# A nanobody against a bacterial DUF1330 protein

The nanobody covers a mostly helical surface of a bacterial DUF1330 domain-containing protein, where nonpolar side chains lie among charged and polar ones. All structures here are computed, and every effect on binding is a judgement drawn from a predicted interface, not a measurement.

Target sequence: MTARGYVIAHLRNVKFGPDVQRYMEQIEATFELFGGTWLIHGAASEIVEGDWPGDIVIIEFPTLSAARDWYSSPAYQAILSLRTGHMDSRVALVPGVPAGYRSAHTIAKLLAT

Starting nanobody: QVQLQQSGGGLVQAGGSLRLSCAASGRTSSDYVMGWFRQAPGKEREFVGGIYLDDDSTTYADSVRGRFTISRDDAKATVYLQMNSLKPEDTAVYYCATTVISDYYDEPWVNYIWGQGTQVTVSS

Predicted complex (target, then binder):
């Protein structure tokens, strides 16, 4: 099975208003045809170490390529400024692990060299 | 305004094949993505696969990867879902869909356009 792709956002200083509301109303229509689904959508974090100002958003896609295509798509790009104009955000595309992944596989490879 | 007309579908035995078609009318080939969803009775609608029309790259849900293939015929403005090795779990109403960006009071607005739905039934 191909590893999944994740869009991970860290949102700070969110100024909620009409533009951010419209972004939230439209974003699902931009990612669902790429197979995207919500994994985390800004639920309050329980901070256990350090400072963590802001909210976490994670969208899961079937593949990293799908996440990449979504982000660059005309539909998403058309609504992007509704978010970026009203908050400090960091967004990254991150591959998941393949099925059956265990850290022992990586440890064994490193030890065998 | 774009409209999606679906065809294909029907009853097939497990292990069989079907091809669904989704023909677009009323717009240019500037559509960005077309895709397929399905909904079985009592379940939420789920993504099946999509094709990004910029480069024809395809993406599939894990449950269908390797068995379903999306292709298109640009001259006919039609996208196909080829379904092979069908299982009873594939039984559902299949919908094709696209998104359009409309200019609503000089603001971009992203909307779905849905096909009418096609029943696929896979008997064991």
């Amino acid at each position: 099975m191909t590893a999944r792709g994740y869009v991970i956002a860290h949102l700070r200083n969110v100024k909620f208003g009409p533009d951010v509301q419209r972004y939230m109303e439209q974003i699902e229509a931009t990612f669902e045809l790429f197979g995207g689904t919500w994994l985390i959508h800004g639920a309050a974090s329980e901070i256990v170490e350090g400072d963590w100002p802001g909210d976490i958003v994670i969208i899961e896609f079937p593949t990293l390529s799908a996440a990449r295509d979504w982000y660059s798509s005309p539909a998403y790009q058309a609504i992007l400024s509704l978010r970026t104009g009203h908050m400090d955000s960091r967004v990254a595309l991150v591959p998941g692990v393949p099925a059956g992944y265990r850290s022992a596989h990586t440890i064994a490879k490193l030890l065998a060299t | 305004q774009v409209q999606l007309q679906q065809s294909g579908g029907g009853l097939v035995q497990a292990g069989g094949s079907l091809r669904l078609s989704c023909a677009a009318s009323g717009r240019t080939s500037s559509d960005y993505v077309m895709g397929w969803f399905r909904q079985a009775p009592g379940k939420e609608r789920e993504f099946v696969g999509g094709i990004y029309l910029d480069d024809d790259s395809t993406t599939y849900a894990d449950s269908v990867r390797g068995r379903f293939t999306i292709s298109r015929d640009d001259a006919k403005a039609t996208v196909y879902l080829q379904m092979n090795s069908l299982k009873p779990e594939d039984t559902a109403v299949y919908y094709c869909a696209t998104t359009v960006i409309s200019d609503y009071y000089d603001e971009p607005w992203v909307n779905y356009i849905w096909g009418q739905g096609t029943q696929v039934t896979v008997s064991s």

Numbering runs sequentially along each chain, without an antibody scheme. Every edit is in the nanobody, and target residues are marked as such. Each variant is made from and compared with the reference, the best design so far.

## The CDR3 tip and the CDR2 flank

What does Trp109→Glu do? It is predicted to weaken binding sharply, leaving no reliable bound structure. The tryptophan lies against target Arg22 and Gln26. Glutamate might seem a natural partner for arginine, but a negative charge may be unwelcome beside the nanobody's own Glu107, which already pairs with it.

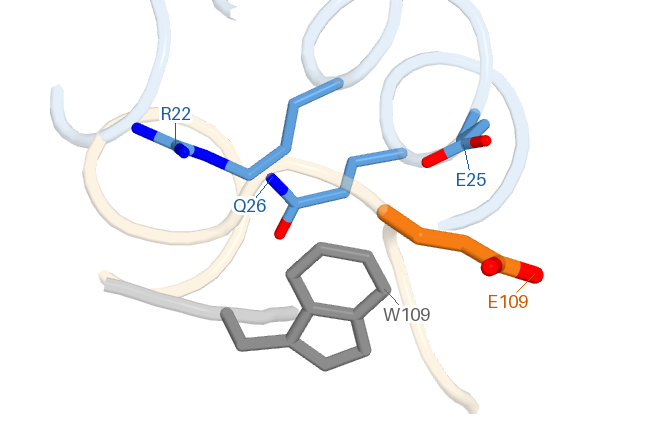
Trp109→Glu laid onto the reference pose near target Arg22, Glu25 and Gln26, with the old side chain gray, the new one orange and target residues blue. Each close-up shows one of several predicted models, with close polar atoms joined by dashes; the discussion ignores those that don't recur across predictions.

How do Val33→Thr, Tyr52→Phe, Thr99→Ala and Glu107→Ile fare together? They are predicted to destabilize the complex. Thr33 keeps valine's contacts, and Phe52 extends to target Ser73 and Pro74, but Ala99 only grazes target Leu33. Ile107 cannot keep the salt bridge to target Arg22, and the one from nanobody Arg45 to target Glu32 also goes. These losses may outweigh the added packing.

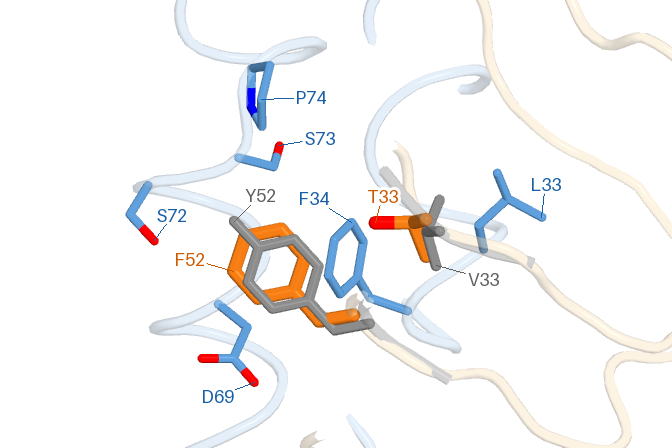
Tyr52→Phe and Val33→Thr near target Leu33, Phe34, Asp69 and Pro74.

What about Pro108→Gln? Predicted binding weakens greatly, and the nanobody finds no clear placement. Proline rests on target Ala78, so a long, polar side chain plausibly suits this small nonpolar spot poorly.

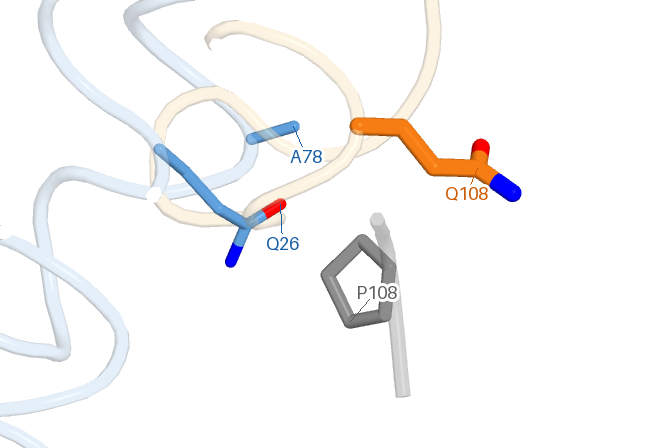
Pro108→Gln laid onto the reference pose near target Gln26 and Ala78.

What follows from Gly50→Asp, Thr59→Ile, Ile101→Gly and Tyr112→Arg? The complex is predicted to be far less stable, with no dependable pose. The edits put charges near target Leu33, enlarge the residue on target Pro62 and Ala66, and remove the side chain covering target Pro74, Ala75 and Ala78. Any of these could be responsible.

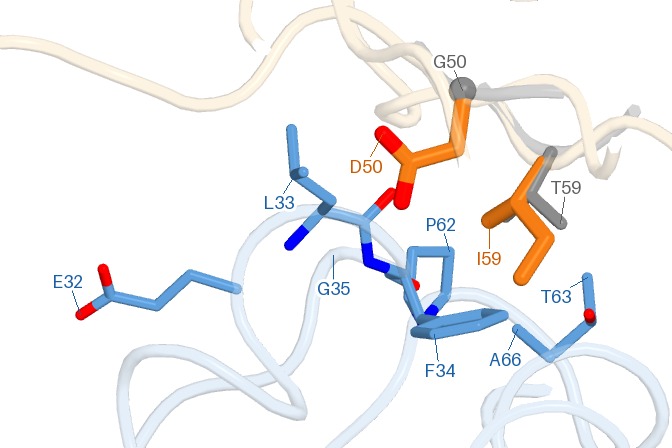
Thr59→Ile and Gly50→Asp laid onto the reference pose near target Leu33, Phe34, Pro62 and Ala66.

## CDR3 along the target helices

What is the effect of Tyr112→Leu? It is predicted to strengthen binding, and this variant becomes the reference. Leucine keeps the packing on target Ala29, Glu32 and Leu33 but loses the hydrogen bond to Glu32. Elsewhere, the nanobody's Arg45 loses its salt bridge, its Tyr52 leaves target Phe34, and its Asp55 moves away from the like-charged target Asp69. That last shift may help, but the contacts do not clearly explain the gain.

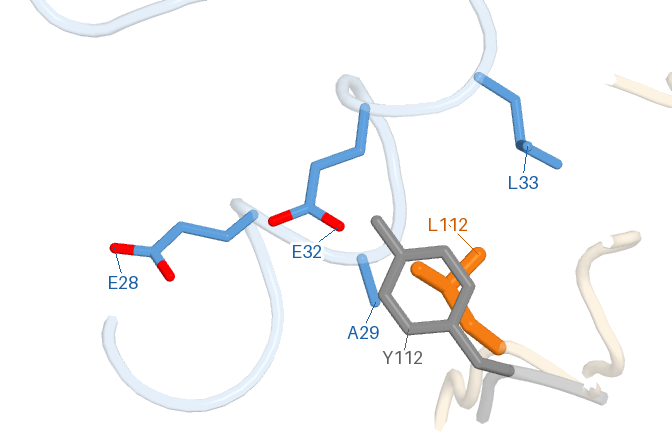
Tyr112→Leu near target Ala29, Glu32 and Leu33.

How does Pro108→Val compare? Predicted binding is essentially unchanged, so the edit is set aside. Valine still sits on target Ala78 and, having the backbone NH that proline lacks, is free to donate a hydrogen bond; its backbone now bonds to target Arg22. A compact nonpolar residue seems to fit where glutamine does not.

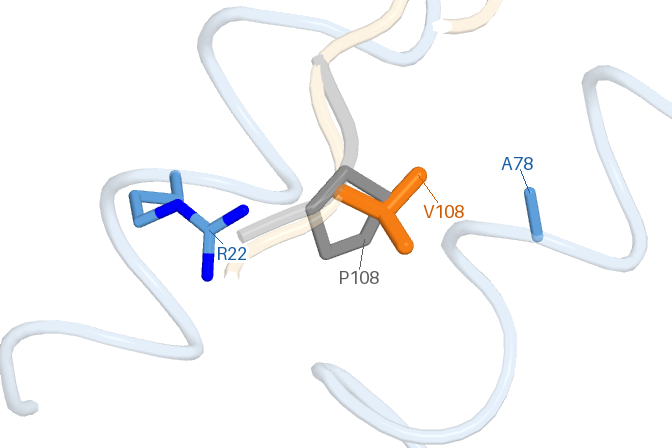
Pro108→Val near target Arg22 and Ala78.

What comes of Tyr52→Met, Ile101→Val, Glu107→Trp and Leu112→Tyr? Together they are predicted to weaken binding. Met52 adds contact with target Phe34, and Tyr112 regains its hydrogen bond to target Glu32 while leaving Leu33. However, the shorter Val101 misses target Pro74, Trp107 gives up the salt bridge to target Arg22, and nanobody Ser57 loses its bond to target Asp69. The cost may be spread across these sites.

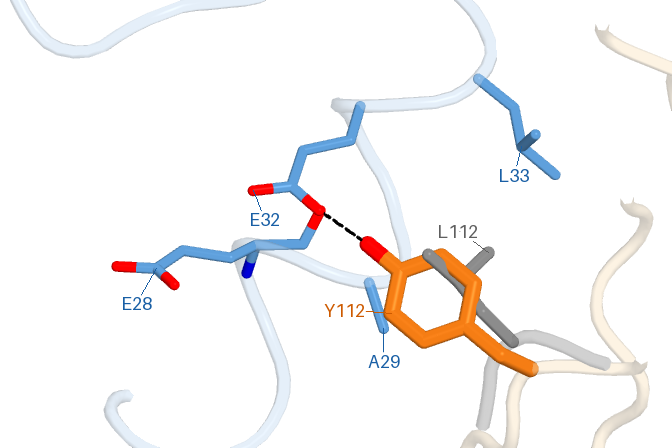
Leu112→Tyr near target Ala29, Glu32 and Leu33.

And Tyr52→Asn, Asp55→Asn, Thr99→Asn and Pro108→Val? This set is predicted to stabilize the complex, and all four edits carry forward. Asn99 and Val108 keep the contacts with target Leu33 and Ala78, while Asn52 and Asn55 touch nothing steadily. Removing a negative charge near target Asp69 may help. Val108 alone makes no difference, and the other edits cannot be separated.

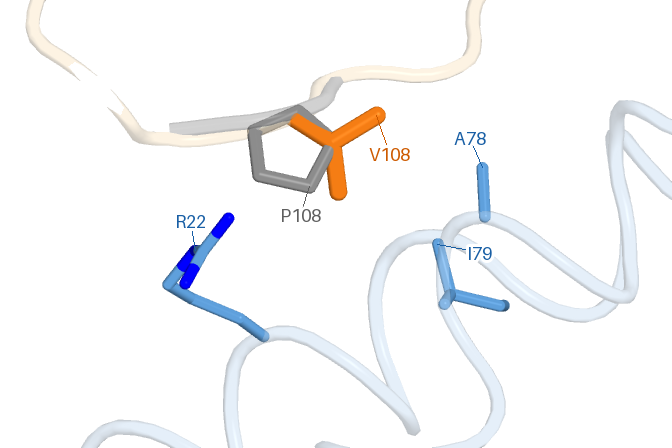
Pro108→Val near target Arg22, Ala78 and Ile79.

Where do Ala97→Ser, Asn99→Asp, Val108→Gly and Asn111→Arg lead? They lead to weaker predicted binding. Ser97 and Arg111 stay at the fringe, like the residues they replace. Asp99 holds a charge against the nonpolar target Leu33, and Gly108 uncovers target Ala78, either of which could be costly.

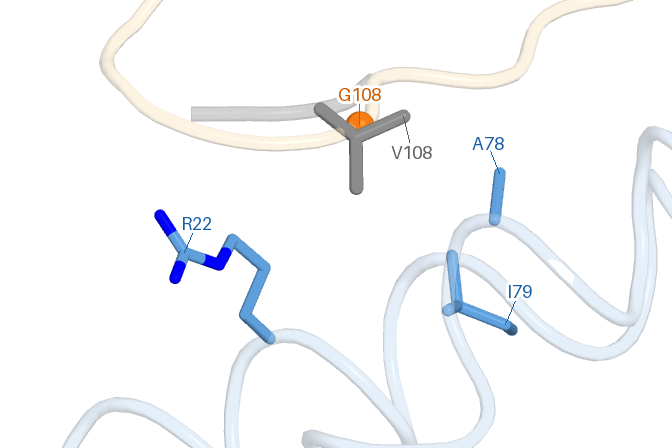
Val108→Gly near target Arg22, Ala78 and Ile79.

## Around target Leu33 and Pro74

What happens with Gly35→Val, Ile101→Trp, Glu107→Trp and Val110→Leu? The complex is predicted to be strongly destabilized, and its arrangement becomes uncertain. Every edit adds bulk. Nanobody Gly35 skims target Leu33, and Val110 nestles against target Ala29, Thr30 and Ala75 while its backbone bonds to target Gln26, so crowding is a reasonable guess.

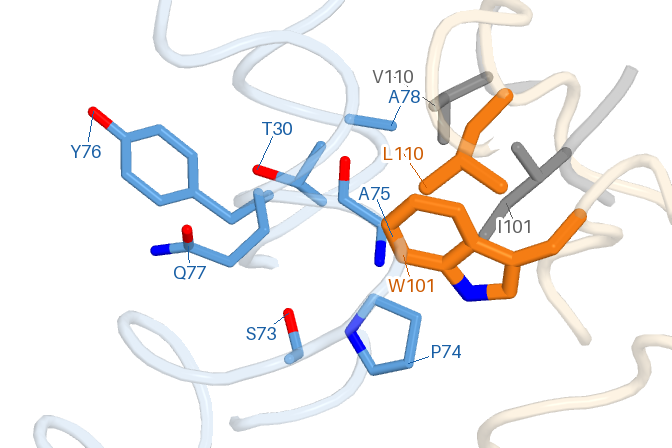
Val110→Leu and Ile101→Trp laid onto the reference pose near target Thr30, Pro74, Ala75 and Ala78.

What does Val33→Ala do? It leaves predicted binding about where it is, and valine stays. Alanine still meets target Leu33 and Phe34, and nanobody Asn52 now touches that phenylalanine too. A small side chain appears to be enough here.

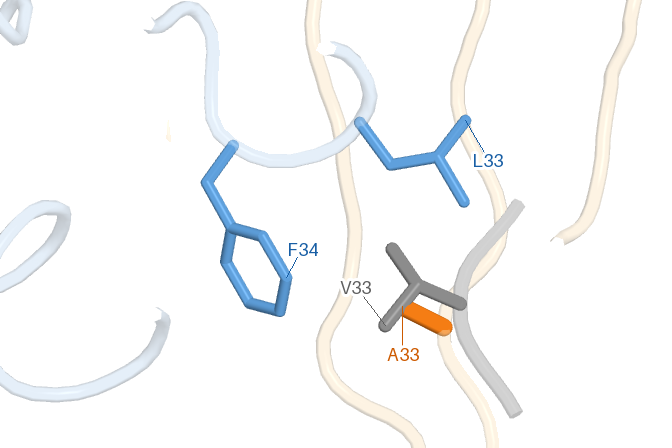
Val33→Ala near target Leu33 and Phe34.

How about Val33→Tyr, Gly35→Met, Val108→Ile and Val110→Leu? A large loss of binding is predicted, with no trustworthy pose to inspect. Larger residues now face both the target's Leu33 and Phe34 and its Ala75 and Ala78. They may hold the surfaces apart, though no single edit can be blamed.

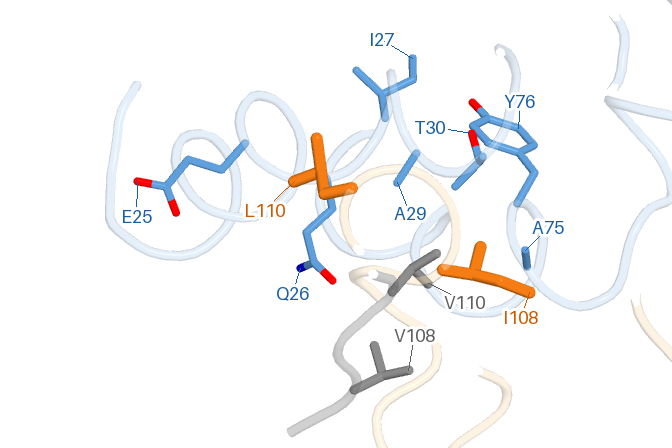
Val110→Leu and Val108→Ile laid onto the reference pose near target Gln26, Ala29, Thr30 and Ala75.

What is the result of Trp109→Thr? The predicted stability of the complex hardly moves, and the reference stands. Threonine gives up the packing on target Arg22 and only brushes target Gln26. The ring therefore seems dispensable, suggesting that the earlier glutamate's problem is its charge.

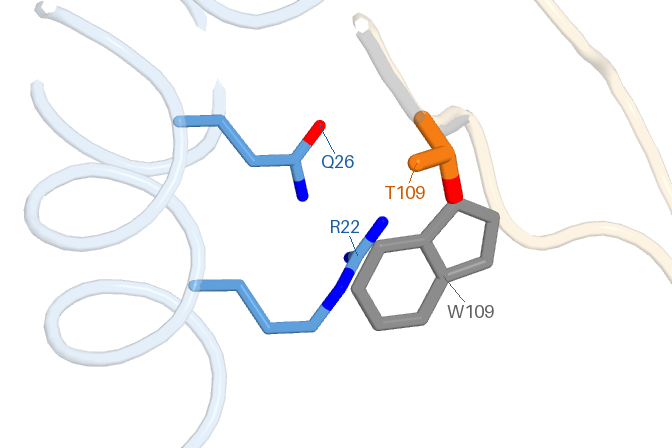
Trp109→Thr near target Arg22 and Gln26.

How do Gly35→Asn, Thr59→Met, Glu107→Asp and Leu112→Ile turn out? They are predicted to weaken binding severely, and no convincing pose emerges. The last two are chemically modest, while the first two add bulk near target Leu33 and Ala66. Every variant replacing nanobody Gly35 fares this badly, hinting at tight space, though other edits always accompany it.

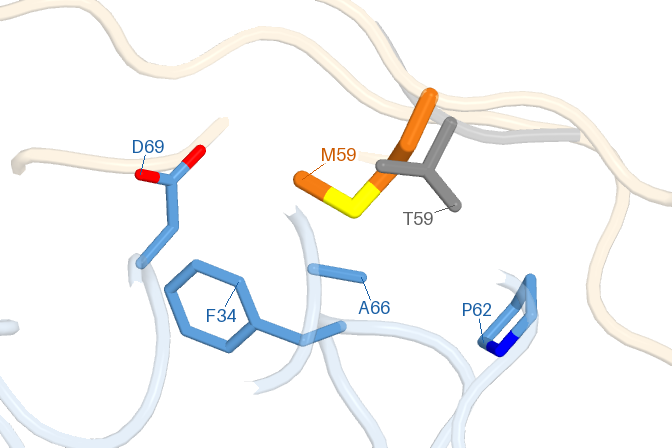
Thr59→Met near target Phe34, Pro62, Ala66 and Asp69.

## CDR1 and the flanks of CDR3

What does Tyr32→His change? Predicted binding stays much the same, so the edit is not kept. Histidine rests on target Pro74, which tyrosine no longer touches steadily. Nanobody Asn99 gains a hydrogen bond to the backbone of target Ala29, while Leu112 leaves target Glu32, and these shifts may cancel.

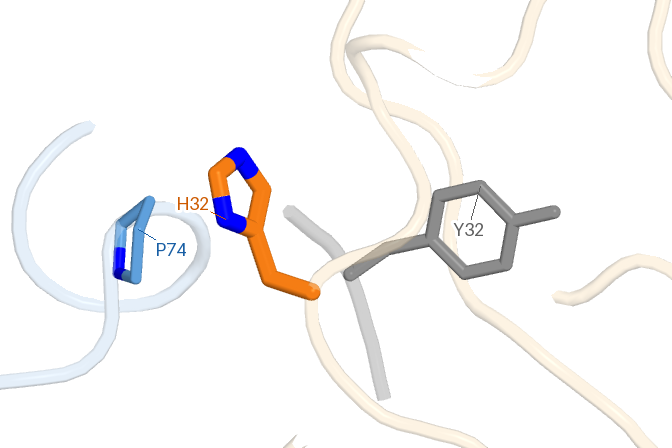
Tyr32→His near target Pro74.

What about Asp31→Val, Tyr32→His, Trp109→Thr and Asn111→Lys? The combination is predicted to strengthen binding and becomes the reference. His32 and Thr109 sit as they do singly, when neither helps. Val31 makes no steady contact and Lys111 only skims target Ala29, but nanobody Ile101 regains target Ala78. A more positive nanobody may suit the target's acidic residues, although the contacts leave the cause open.

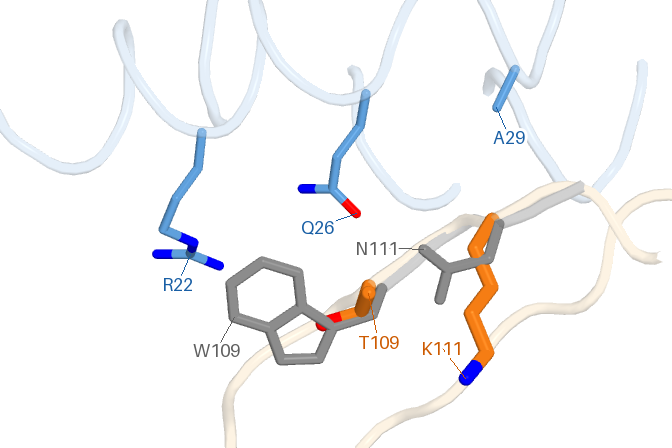
Trp109→Thr and Asn111→Lys near target Arg22, Gln26 and Ala29.

How does Val33→Tyr fare alone? It is predicted to destabilize the complex. Tyrosine keeps target Phe34 but trades target Leu33 for Ser73. Since valine and alanine both touch that leucine, the ring is probably too large to settle in the same place.

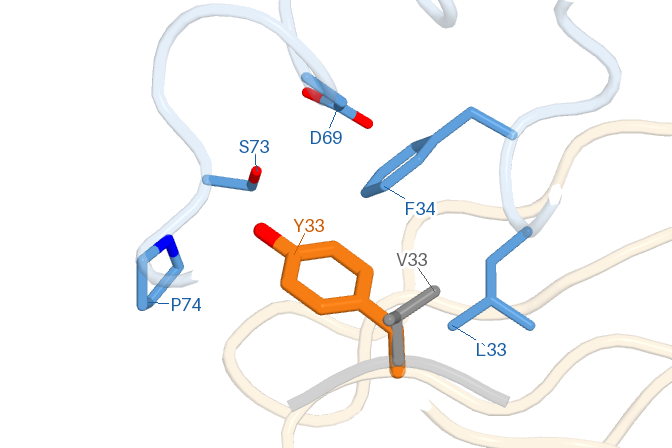
Val33→Tyr near target Leu33, Phe34 and Ser73.

What does Leu112→Tyr do in this setting? No real change in binding is predicted, and leucine stays. Tyrosine adds hydrogen bonds to target Glu32 and the backbone of target Glu28, while nanobody Val110 loses target Ala29. Leucine's earlier advantage seems to depend on the surrounding sequence.

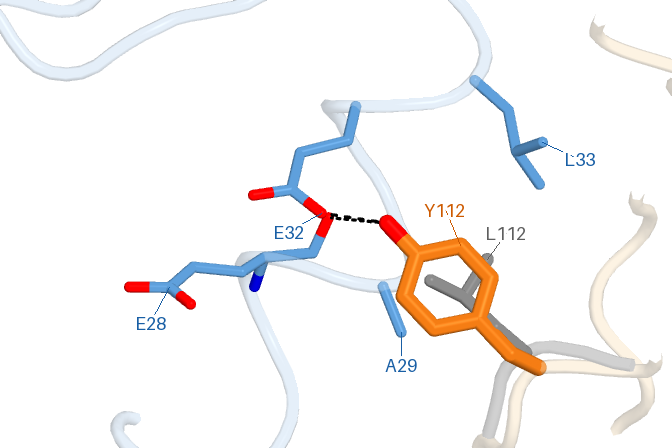
Leu112→Tyr near target Glu28, Ala29, Glu32 and Leu33.

What follows from Val33→Met, Asn52→Lys, Ala97→Trp and Glu107→Leu? Predicted binding is much weaker, and the nanobody cannot be placed with confidence. Lysine could in principle pair with target Asp69, but Met33 and Trp97 may crowd target Leu33, and Leu107 cannot form the salt bridge to target Arg22.

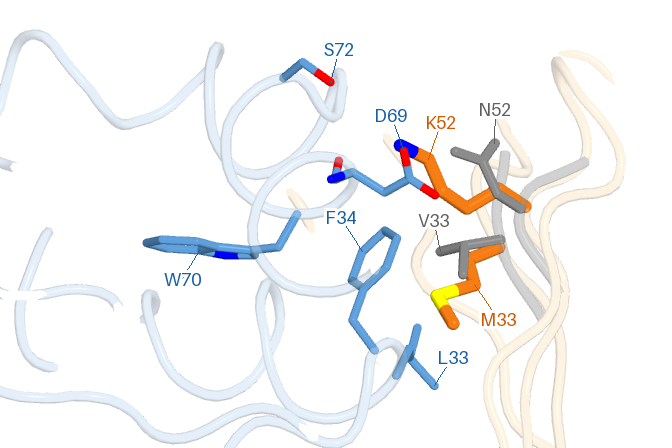
Val33→Met and Asn52→Lys laid onto the reference pose near target Leu33, Phe34 and Asp69.

## The whole interface

The best design carries Asp31→Val, Tyr32→His, Tyr52→Asn, Asp55→Asn, Thr99→Asn, Pro108→Val, Trp109→Thr, Asn111→Lys and Tyr112→Leu. It is predicted to bind far more strongly than the starting nanobody, with a confidently modelled interface.

Final nanobody: QVQLQQSGGGLVQAGGSLRLSCAASGRTSSVHVMGWFRQAPGKEREFVGGINLDNDSTTYADSVRGRFTISRDDAKATVYLQMNSLKPEDTAVYYCATNVISDYYDEVTVKLIWGQGTQVTVSS

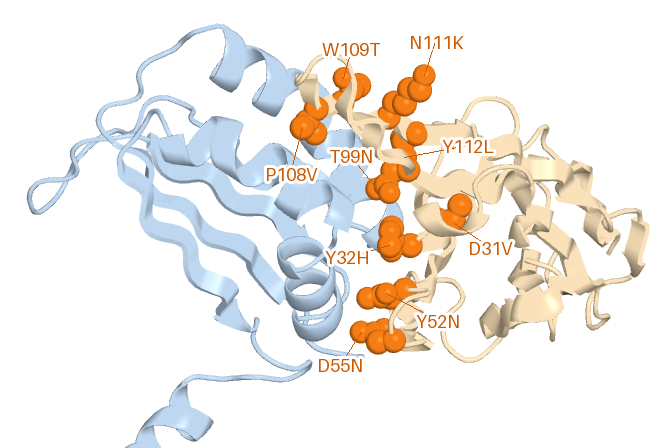
The whole final complex, with the target pale blue, the nanobody pale orange and the side chains that differ from the start as orange spheres.

The predictions favor a close, largely nonpolar fit around target Leu33 and Phe34. The nanobody supplies it with framework Phe37 and Phe47, valine or alanine at 33, Asn99, and leucine or tyrosine at 112. Across target Pro74, Ala75 and Ala78, they favor modest nonpolar side chains: Ile101, Val110, and valine or proline at 108. Position 109 needs no ring.

Polar partners line the rim in the favored model. Nanobody Asn55 and Ser57 bond to target Asp69, the backbones of Val108 and Val110 bond to target Gln26, and Glu107 and Asp62 pair with target Arg22 and Arg4, respectively.

Single edits argue against tyrosine at nanobody position 33, glutamine at 108 and glutamate at 109. Less directly, grouped edits argue against enlarging the nanobody's Gly35, Thr59 or Val110, replacing its Ile101 or Glu107, and placing charges against target Leu33.